Editing a nanobody against a Streptomyces UPF0434 protein

The target is the Streptomyces UPF0434 protein GCM10010515_62090, or possibly one domain of it.

Target sequence: MNPDDPLLRILACPLDKGPLHLLAEEPGGGDALYNPRLRRRYPIVDGIPQLLPSSGEQVTEEEHEELLSRLSADGDPGAPRRGPRTPGATGA

Starting nanobody, numbered sequentially along the chain: QVQLQESGGGLVQAGGSLRLSCAVSGITSNDYIIYWYRQAPGKQRELVAIIYDDGDTNYADSAKGRFTISRDNTKNTVYLQMDNLKPEDTAVYYCNALDEYGQYWGQGTQVTVSS

This is the structural model for those sequences.
């Protein structure tokens, strides 16, 4: 699935209704959609996002951190912030 | 067996309205999602609207403000109300149902909008 696909702007997580992020070419094949807030991954099967709550998989903390790094590096629309300065940086 | 039947397509002049229906049989609970897709000749299939199992909705930018997806669980039917139709809305419209067992397609219904 193309990371610039307009589909990404309209899909929402079935649990928190927030944005989902494309994970292209996952291990084991196919694309997936990721909710970094709840750490849940939803498969895309035959081009159709599987957005039932029961279709989601919880990811481990280690996998979550890897996915955040990938999403920030790819510049995915709606990706978690790549790290604007932390709030504490404003005070020195 | 799960079957989806689209209906309500046809020829309409620009600015007109149509209501598409997707009748779902073979799913005994309301725990399914309906996606409306469309495909125009020579173009890739695109998502138009979603109605989730809890009744929430999402729309493609091309559909916002003009299209409304709704569901009637007593009839197991999902509707796509299309208002202010434009020639670029001309396509075959398909519904896809997703439940815990899989996904299912209807046969499609043709919508043609004349200028």
């Amino acid at each position: 699935m193309n990371p610039d696909d307009p589909l990404l702007r309209i899909l929402a997580c079935p649990l928190d209704k927030g944005p989902l992020h494309l994970l292209a070419e996952e291990p084991g094949g196919g694309d997936a959609l990721y909710n970094p807030r709840l750490r849940r991954r939803y498969p895309i099967v035959d081009g159709i996002p599987q957005l039932l709550p029961s279709s989601g998989e919880q990811v481990t903390e280690e996998e979550h951190e890897e996915l955040l790094s990938r999403l920030s590096a790819d510049g995915d629309p709606g990706a978690p912030r790549r790290g604007p300065r932390t709030p504490g940086a404003t005070g020195a | 067996q799960v079957q989806l039947q689209e209906s309500g397509g046809g020829l309409v002049q620009a600015g007109g309205s149509l209501r598409l229906s997707c009748a779902v049989s073979g799913i005994t609970s309301n725990d399914y999602i309906i996606y409306w897709y469309r495909q125009a000749p020579g173009k890739q299939r695109e998502l138009v609207a979603i109605i989730y199992d809890d009744g929430d909705t999402n729309y493609a930018d091309s559909a916002k403000g003009r299209f409304t997806i709704s569901r009637d669980n007593t009839k197991n039917t999902v509707y796509l109300q299309m208002d202010n139709l434009k020639p670029e809305d001309t396509a075959v419209y398909y519904c896809n149902a997703l439940d815990e067992y899989g996904q299912y397609w209807g046969q499609g219904t043709q919508v043609t909008v004349s200028s």

All structures and binding effects described here, however plausible, are computed rather than measured.

Candidate 1 makes Y35F/N96W, in CDR1 and CDR3 of the nanobody. How does it compare with the starting design?

Prediction: It comes out behind, and the edits are dropped. The binder's Tyr35 lies against target Ile48 and hydrogen-bonds to the backbone of target Pro49, while its Asn96 only grazes Ile48. Phenylalanine lacks the bonding hydroxyl, and tryptophan adds considerable bulk nearby. Either could matter, but the candidate has no reliable modelled pose to inspect.

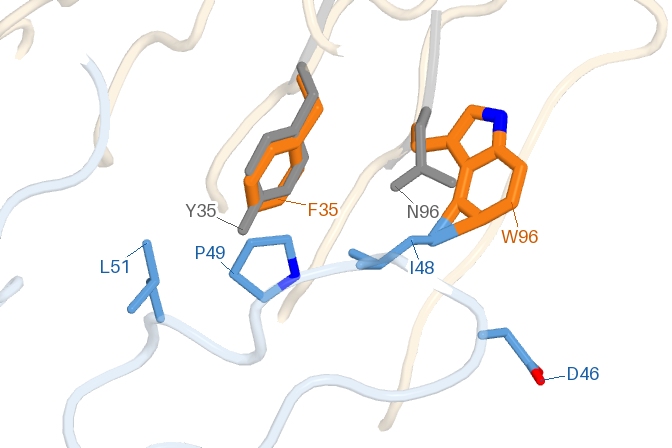
Y35F/N96W beside target Ile48 and Pro49, with old side chains in gray, new ones in orange and target residues in blue. The close-ups each come from a single predicted structure, whose polar contacts are dashed; some don't hold up in repeat predictions, and the text doesn't count them.

Candidate 2 makes I34G/N58D, in CDR1 and CDR2. What happens to binding?

Prediction: The pair is expected to reduce affinity sharply and is discarded. The binder's Ile34 has no consistent target contact, whereas its Asn58 rests on target Ile10. Glycine may loosen the nanobody's fold, and aspartate may put a charge against a nonpolar surface. With the new binding geometry uncertain, both remain guesses.

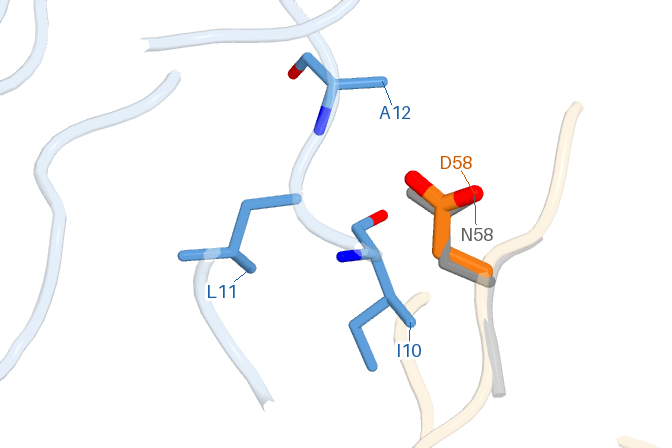
N58D with target Ile10, Leu11 and Ala12.

Candidate 3 makes Y52R in CDR2. How does arginine fare here?

Prediction: The candidate comes out behind, so tyrosine stays. The binder's Tyr52 hydrogen-bonds to the backbone of target Ala12 and contacts target Leu51. Arginine gives these up, leans on target Pro14 and brings positive charge close to target Lys17. The binder's Asp53 also leaves target Leu52. Lost aromatic packing and charge repulsion probably both contribute.

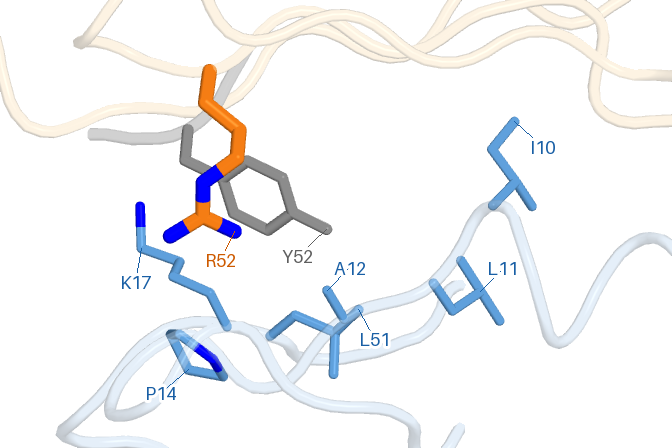
Y52R among target Ala12, Pro14, Lys17 and Leu51.

Candidate 4 makes L98I in CDR3. What does moving the side chain's branch do?

Prediction: It is expected to enhance affinity, and this becomes the best design so far. The binder's Leu98 touches target Gln50 and Leu52, while isoleucine retains only Gln50, so the contacts do not explain the gain. Branching nearer the backbone might favor a suitable CDR3 shape.

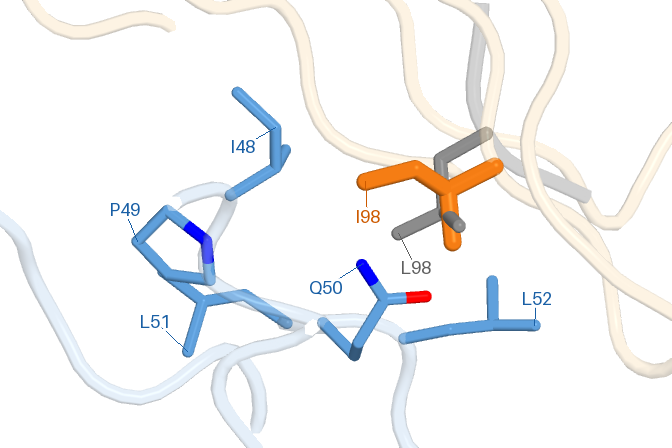
L98I near target Gln50, Leu51 and Leu52.

Candidate 5 adds D53L/N58Y, both in CDR2. How does it compare with the best design so far?

Prediction: It comes out far behind and is set aside. In the best design so far, Asp53 sits against target Leu52 and Pro53, and Asn58 brushes target Ile10, Leu11 and Ala12. More hydrophobic side chains might seem suited to such neighbors, yet no dependable pose emerges. Tyrosine may be too large, or leucine may disturb the CDR2 turn.

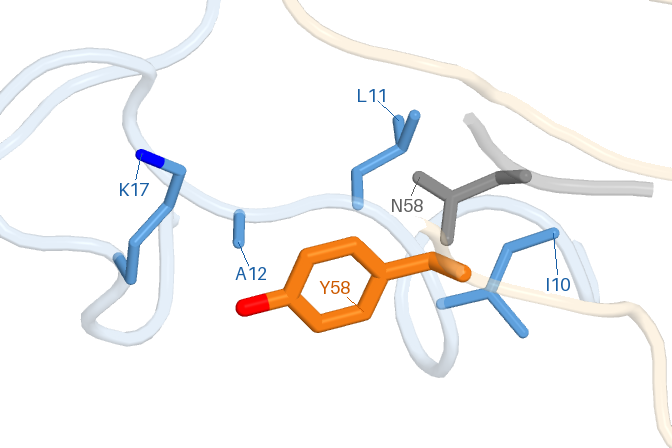
N58Y near target Ile10, Leu11, Ala12 and Lys17.

Candidate 6 makes Y35W in CDR1. What is the effect of a larger ring system?

Prediction: Affinity is predicted to fall steeply, and the edit is rejected. Tryptophan reaches target Leu7, Leu11, Ile48 and Pro49, but gives up tyrosine's hydrogen bond to the Pro49 backbone. Touching more of the target is not the same as fitting it, and the bulky indole may crowd this hydrophobic patch.

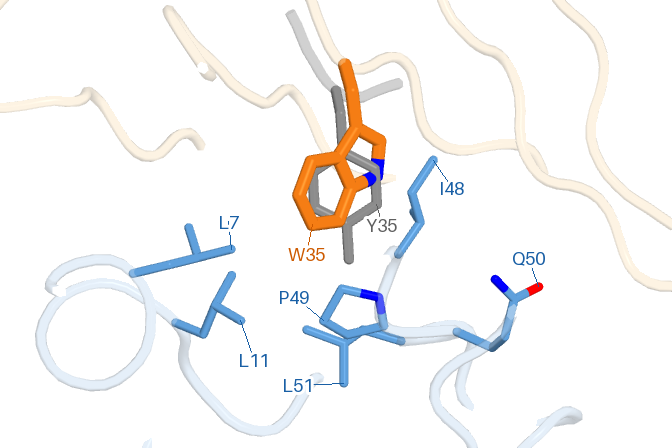
Y35W among target Leu7, Leu11, Ile48 and Pro49.

Candidate 7 makes Y32M/Q103N, in CDR1 and CDR3. Which way does affinity move?

Prediction: Computed affinity falls, and neither edit is kept. Binder position 32 only skims target Leu52 with either side chain. The binder's Gln103 hydrogen-bonds to the backbone of target Val45 and lies on Ile48, whereas the shorter asparagine bonds to target Gln50 instead. Contact with target Leu52 also passes from the binder's Asp53 to its Ile98. Glutamine's lost reach is a plausible cause, though the pair does not isolate it.

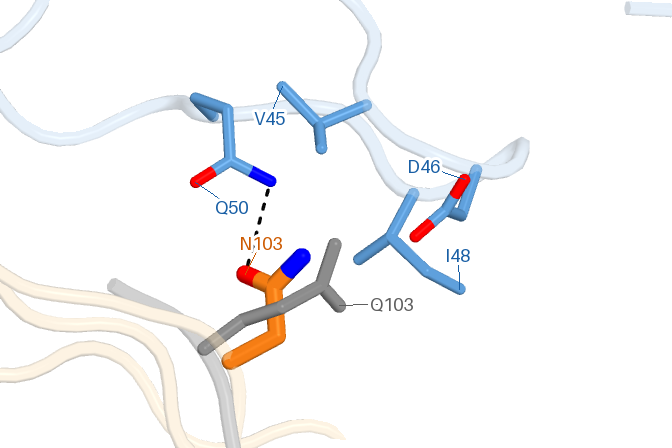
Q103N with target Val45, Asp46, Ile48 and Gln50.

Candidate 8 makes Y32L/Y59I, in CDR1 and CDR2. What follows from exchanging these tyrosines?

Prediction: The candidate comes out well behind, with no trustworthy pose, and both tyrosines stay. The binder's Tyr32 and Tyr59 make only glancing contact with target Leu52 and Ile10, respectively, which cannot account for so large a loss. One or both rings may support the nanobody's own structure.

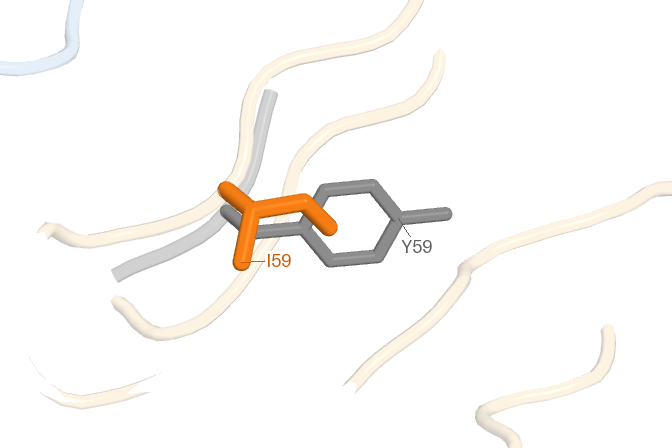
Y59I, with no target residue near enough to be drawn.

Candidate 9 makes Y59F/I98N, in CDR2 and CDR3. How does this pair fare?

Prediction: Expected affinity is about unchanged, and the best design so far stands. The binder's Phe59 grazes target Ile10 just as tyrosine does. Its Asn98 keeps the contact with target Gln50 and adds a hydrogen bond to it, while its Asp56 stops resting against target Lys17. The gain and loss may offset each other.

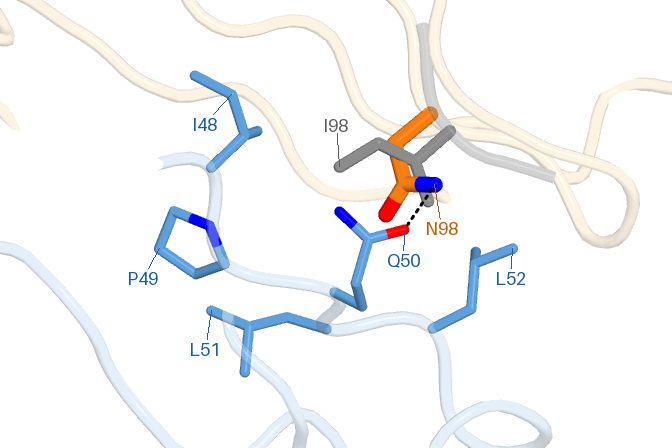
I98N near target Pro49, Gln50 and Leu51.

Candidate 10 makes Q103E in CDR3. What does swapping an amide for an acid do?

Prediction: Modelled affinity falls sharply, so glutamine stays. The binder's Gln103 bonds to the backbone of target Val45 and covers Ile48. Glutamate has similar length but cannot donate a hydrogen bond, and its charge would probably sit near target Asp46. That could explain the loss, although the candidate's placement is too uncertain to confirm it.

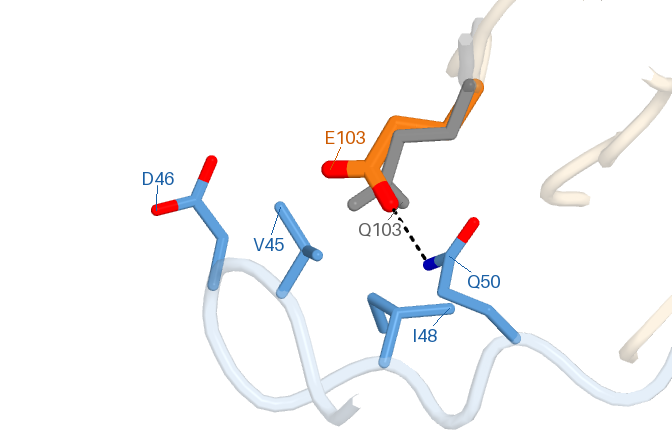
Q103E near target Val45, Asp46 and Ile48.

Candidate 11 makes D54E/N58D, both in CDR2. How does it compare?

Prediction: It comes out far behind and is dropped. The binder's Asp54 forms a salt bridge with target Lys17, and glutamate preserves the charge while changing the reach. Aspartate at binder position 58 again puts an acid where asparagine skirts target Ile10, Leu11 and Ala12. No convincing pose results, and the edit shared with candidate 2 is suspect without being proven responsible.

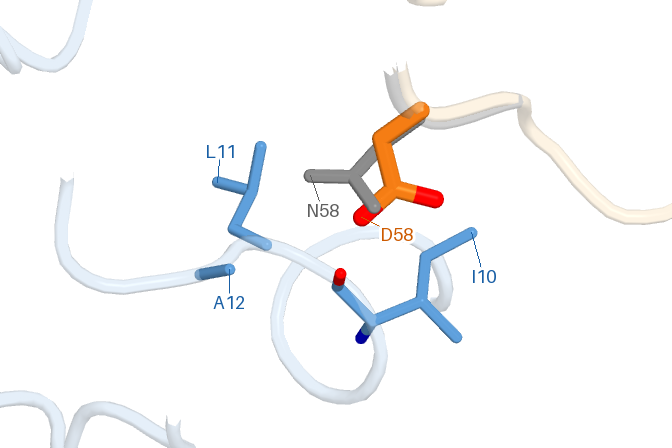
N58D near target Ile10, Leu11 and Ala12, with the candidate overlaid on the earlier design's pose.

Candidate 12 makes I50L/N58E, also in CDR2. What is the expected effect?

Prediction: These edits are expected to reduce affinity greatly and are not kept. The binder's Ile50 has no persistent target contact, its Asn58 lightly meets target Ile10 through Ala12, and the edited complex cannot be placed with confidence. Aspartate, tyrosine and glutamate at position 58 have all accompanied large losses, suggesting a preference for something small and neutral, though each came with another edit.

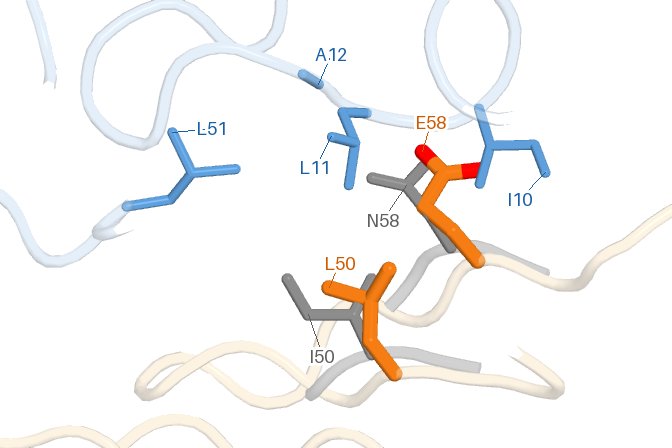
I50L/N58E near target Ile10, Leu11, Ala12 and Leu51.

Candidate 13 makes Y52K/I98Q, in CDR2 and CDR3. Where does it land?

Prediction: It comes out far behind, leaving the best design so far in place. The binder's Lys52 keeps the hydrogen bond to the target's Ala12 backbone but loses tyrosine's packing with Pro14 and Leu51. Its Gln98 still touches target Gln50 and adds bonds to the backbone of Pro49 and Leu51, while its Asp56 loses packing with target Lys17. As with arginine, replacing the ring at position 52 with a positive charge may be the costly step.

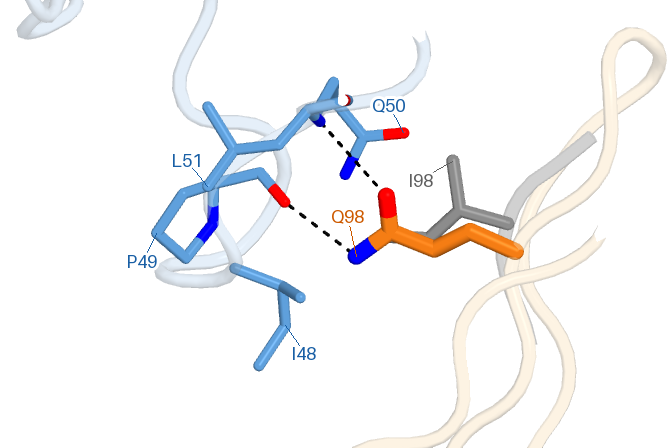
I98Q beside target Pro49, Gln50 and Leu51.

Candidate 14 makes I33V/Y35M, both in CDR1. What do these smaller side chains do?

Prediction: Modelled affinity rises, and both edits join Ile98 in the best design so far. The binder's Val33 keeps target Leu52 but lets go of Leu51. Its Met35 stays on target Ile48 without tyrosine's bond to Pro49. Elsewhere, binder Leu47 gains contact with target Leu11, and binder Tyr52 with target Lys17. Less bulk may let the surfaces settle together, though neither edit can be credited alone.

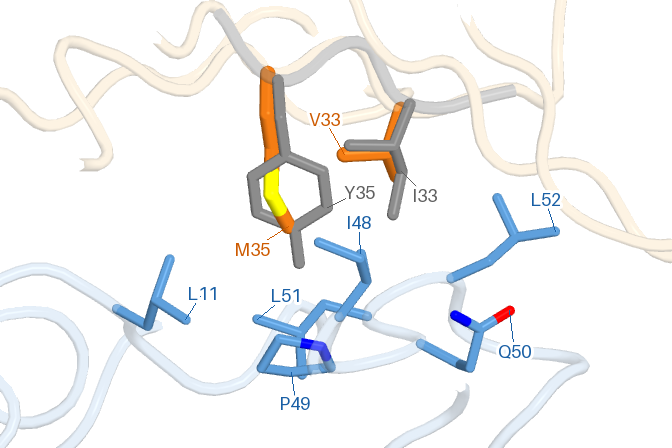
I33V/Y35M with target Ile48, Pro49, Leu51 and Leu52.

Candidate 15 makes D56Y/I98N, in CDR2 and CDR3. How does it compare with candidate 14?

Prediction: It comes out ahead, and both edits are carried forward. The binder's Tyr56 gives up aspartate's salt bridge but still lies along target Lys17, whose hydrocarbon stem suits a ring. Its Asn98 stays against target Gln50 and hydrogen-bonds both to that residue and to the Leu51 backbone. Binder Met35 gains target Pro49, binder Tyr52 shifts its packing from target Lys17 to Ala12, and binder Leu47 and Ile50 leave target Leu11. The new bonds may help, but I98N was part of an even result in candidate 9, so its partner or the edited CDR1 may matter too.

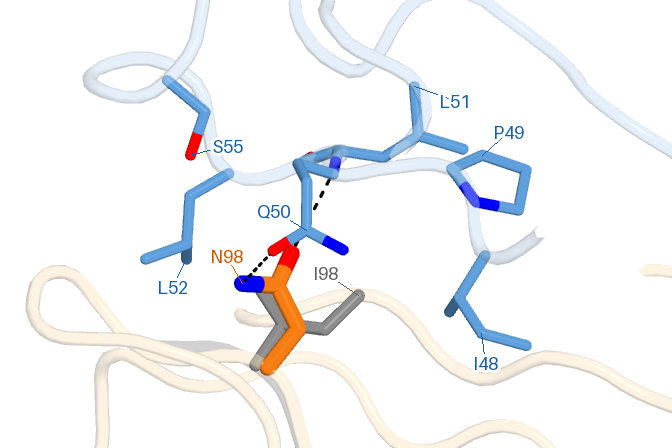
I98N beside target Gln50, Leu51 and Leu52.

Candidate 16 makes Y32E/D54N, in CDR1 and CDR2. What does relocating a negative charge do?

Prediction: The pair is expected to reduce affinity and is discarded. The binder's Glu32, like tyrosine, hardly reaches target Leu52. Its neutral Asn54 loses the salt bridge to target Lys17 and merely brushes that residue and Pro14. With Asp56 already replaced, Lys17 is left without an acidic partner, a likely contributor to the loss.

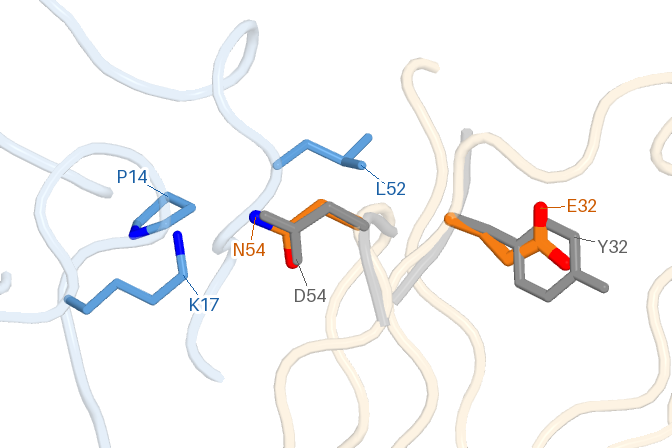
Y32E/D54N with target Pro14, Lys17 and Leu52.

Candidate 17 makes M35Y/Y56D, restoring the starting residues at both positions. How does it fare?

Prediction: Computed affinity falls, so Met35 and Tyr56 remain. The binder's Tyr35 keeps methionine's contacts with target Ile48 and Pro49 and recovers its backbone hydrogen bond, and Asp56 regains its salt bridge to target Lys17. Binder Tyr52, however, loses packing with target Ala12. The restored polar contacts may not repay the cost of shedding water, or the overall fit may be poorer.

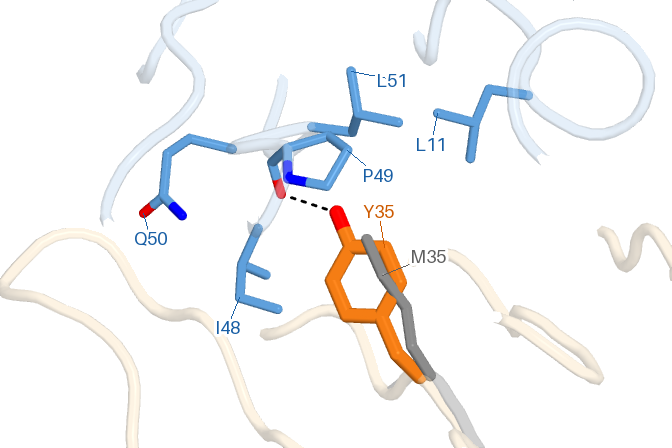
M35Y near target Leu11, Ile48, Pro49 and Leu51.

Candidate 18 makes D31Y/M35F, both in CDR1. What is the effect of these aromatic residues?

Prediction: It comes out about level and is not adopted. The binder's Asp31 scarcely touches target Leu52, whereas tyrosine spreads over Leu52, Pro53 and Ser54 and hydrogen-bonds to the serine's side chain and backbone. Binder Phe35 meets target Ile48 and Pro49 as methionine does. The contacts leave the lack of gain unexplained, and the edits may offset each other.

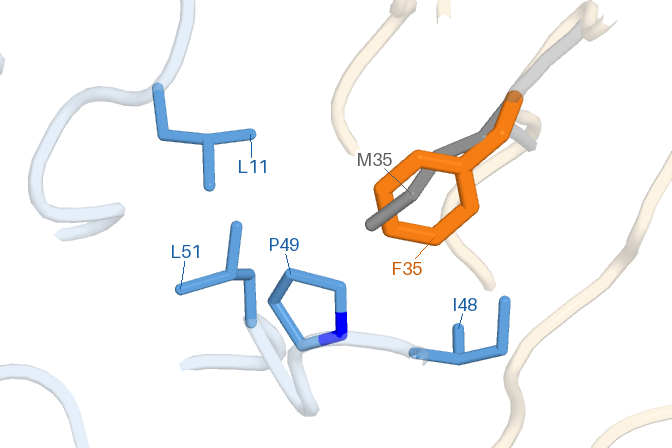
M35F near target Leu11, Ile48, Pro49 and Leu51.

The best design overall is candidate 15, which carries I33V/Y35M/D56Y/L98N relative to the starting nanobody and comes out far ahead of it in the prediction, with a confidently modelled interface.

Final sequence: QVQLQESGGGLVQAGGSLRLSCAVSGITSNDYVIMWYRQAPGKQRELVAIIYDDGYTNYADSAKGRFTISRDNTKNTVYLQMDNLKPEDTAVYYCNANDEYGQYWGQGTQVTVSS

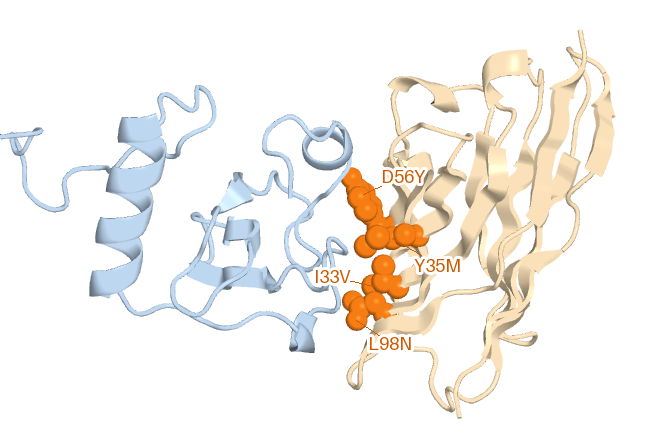
The whole final complex, with the target in pale blue, the binder in pale orange and side chains that differ from the start as orange spheres.

Along the target's loop from Val45 to Leu52, the predictions favor moderate hydrophobic packing with well-placed amides. The binder's Met35, Tyr37, Gln103 and Trp105 gather around target Ile48, while its Val33 and Asp53 meet target Leu52. Binder Gln103 has the reach and hydrogen-bond donor for the target's Val45 backbone. Position 98 accepts isoleucine or asparagine, the latter bonding to target Gln50 and the Leu51 backbone.

Around target Ala12, Pro14 and Lys17, they favor an aromatic Tyr52 on the binder and an acidic Asp54, with tyrosine at 56 lying along the lysine. At the target's helix, binder Leu47, Ala60 and a small, neutral Asn58 cover Ile10, Leu47 also meets Leu7, and binder Asp61 pairs with Arg9.

The predictions argue against tryptophan at binder position 35, positive charge at 52 and glutamate at 103. From paired edits only, they also discourage acidic or bulky residues at 58, loss of the acid at 54 and removal of the rings at 32 and 59. Extra contacts alone do not reliably raise predicted affinity for this target.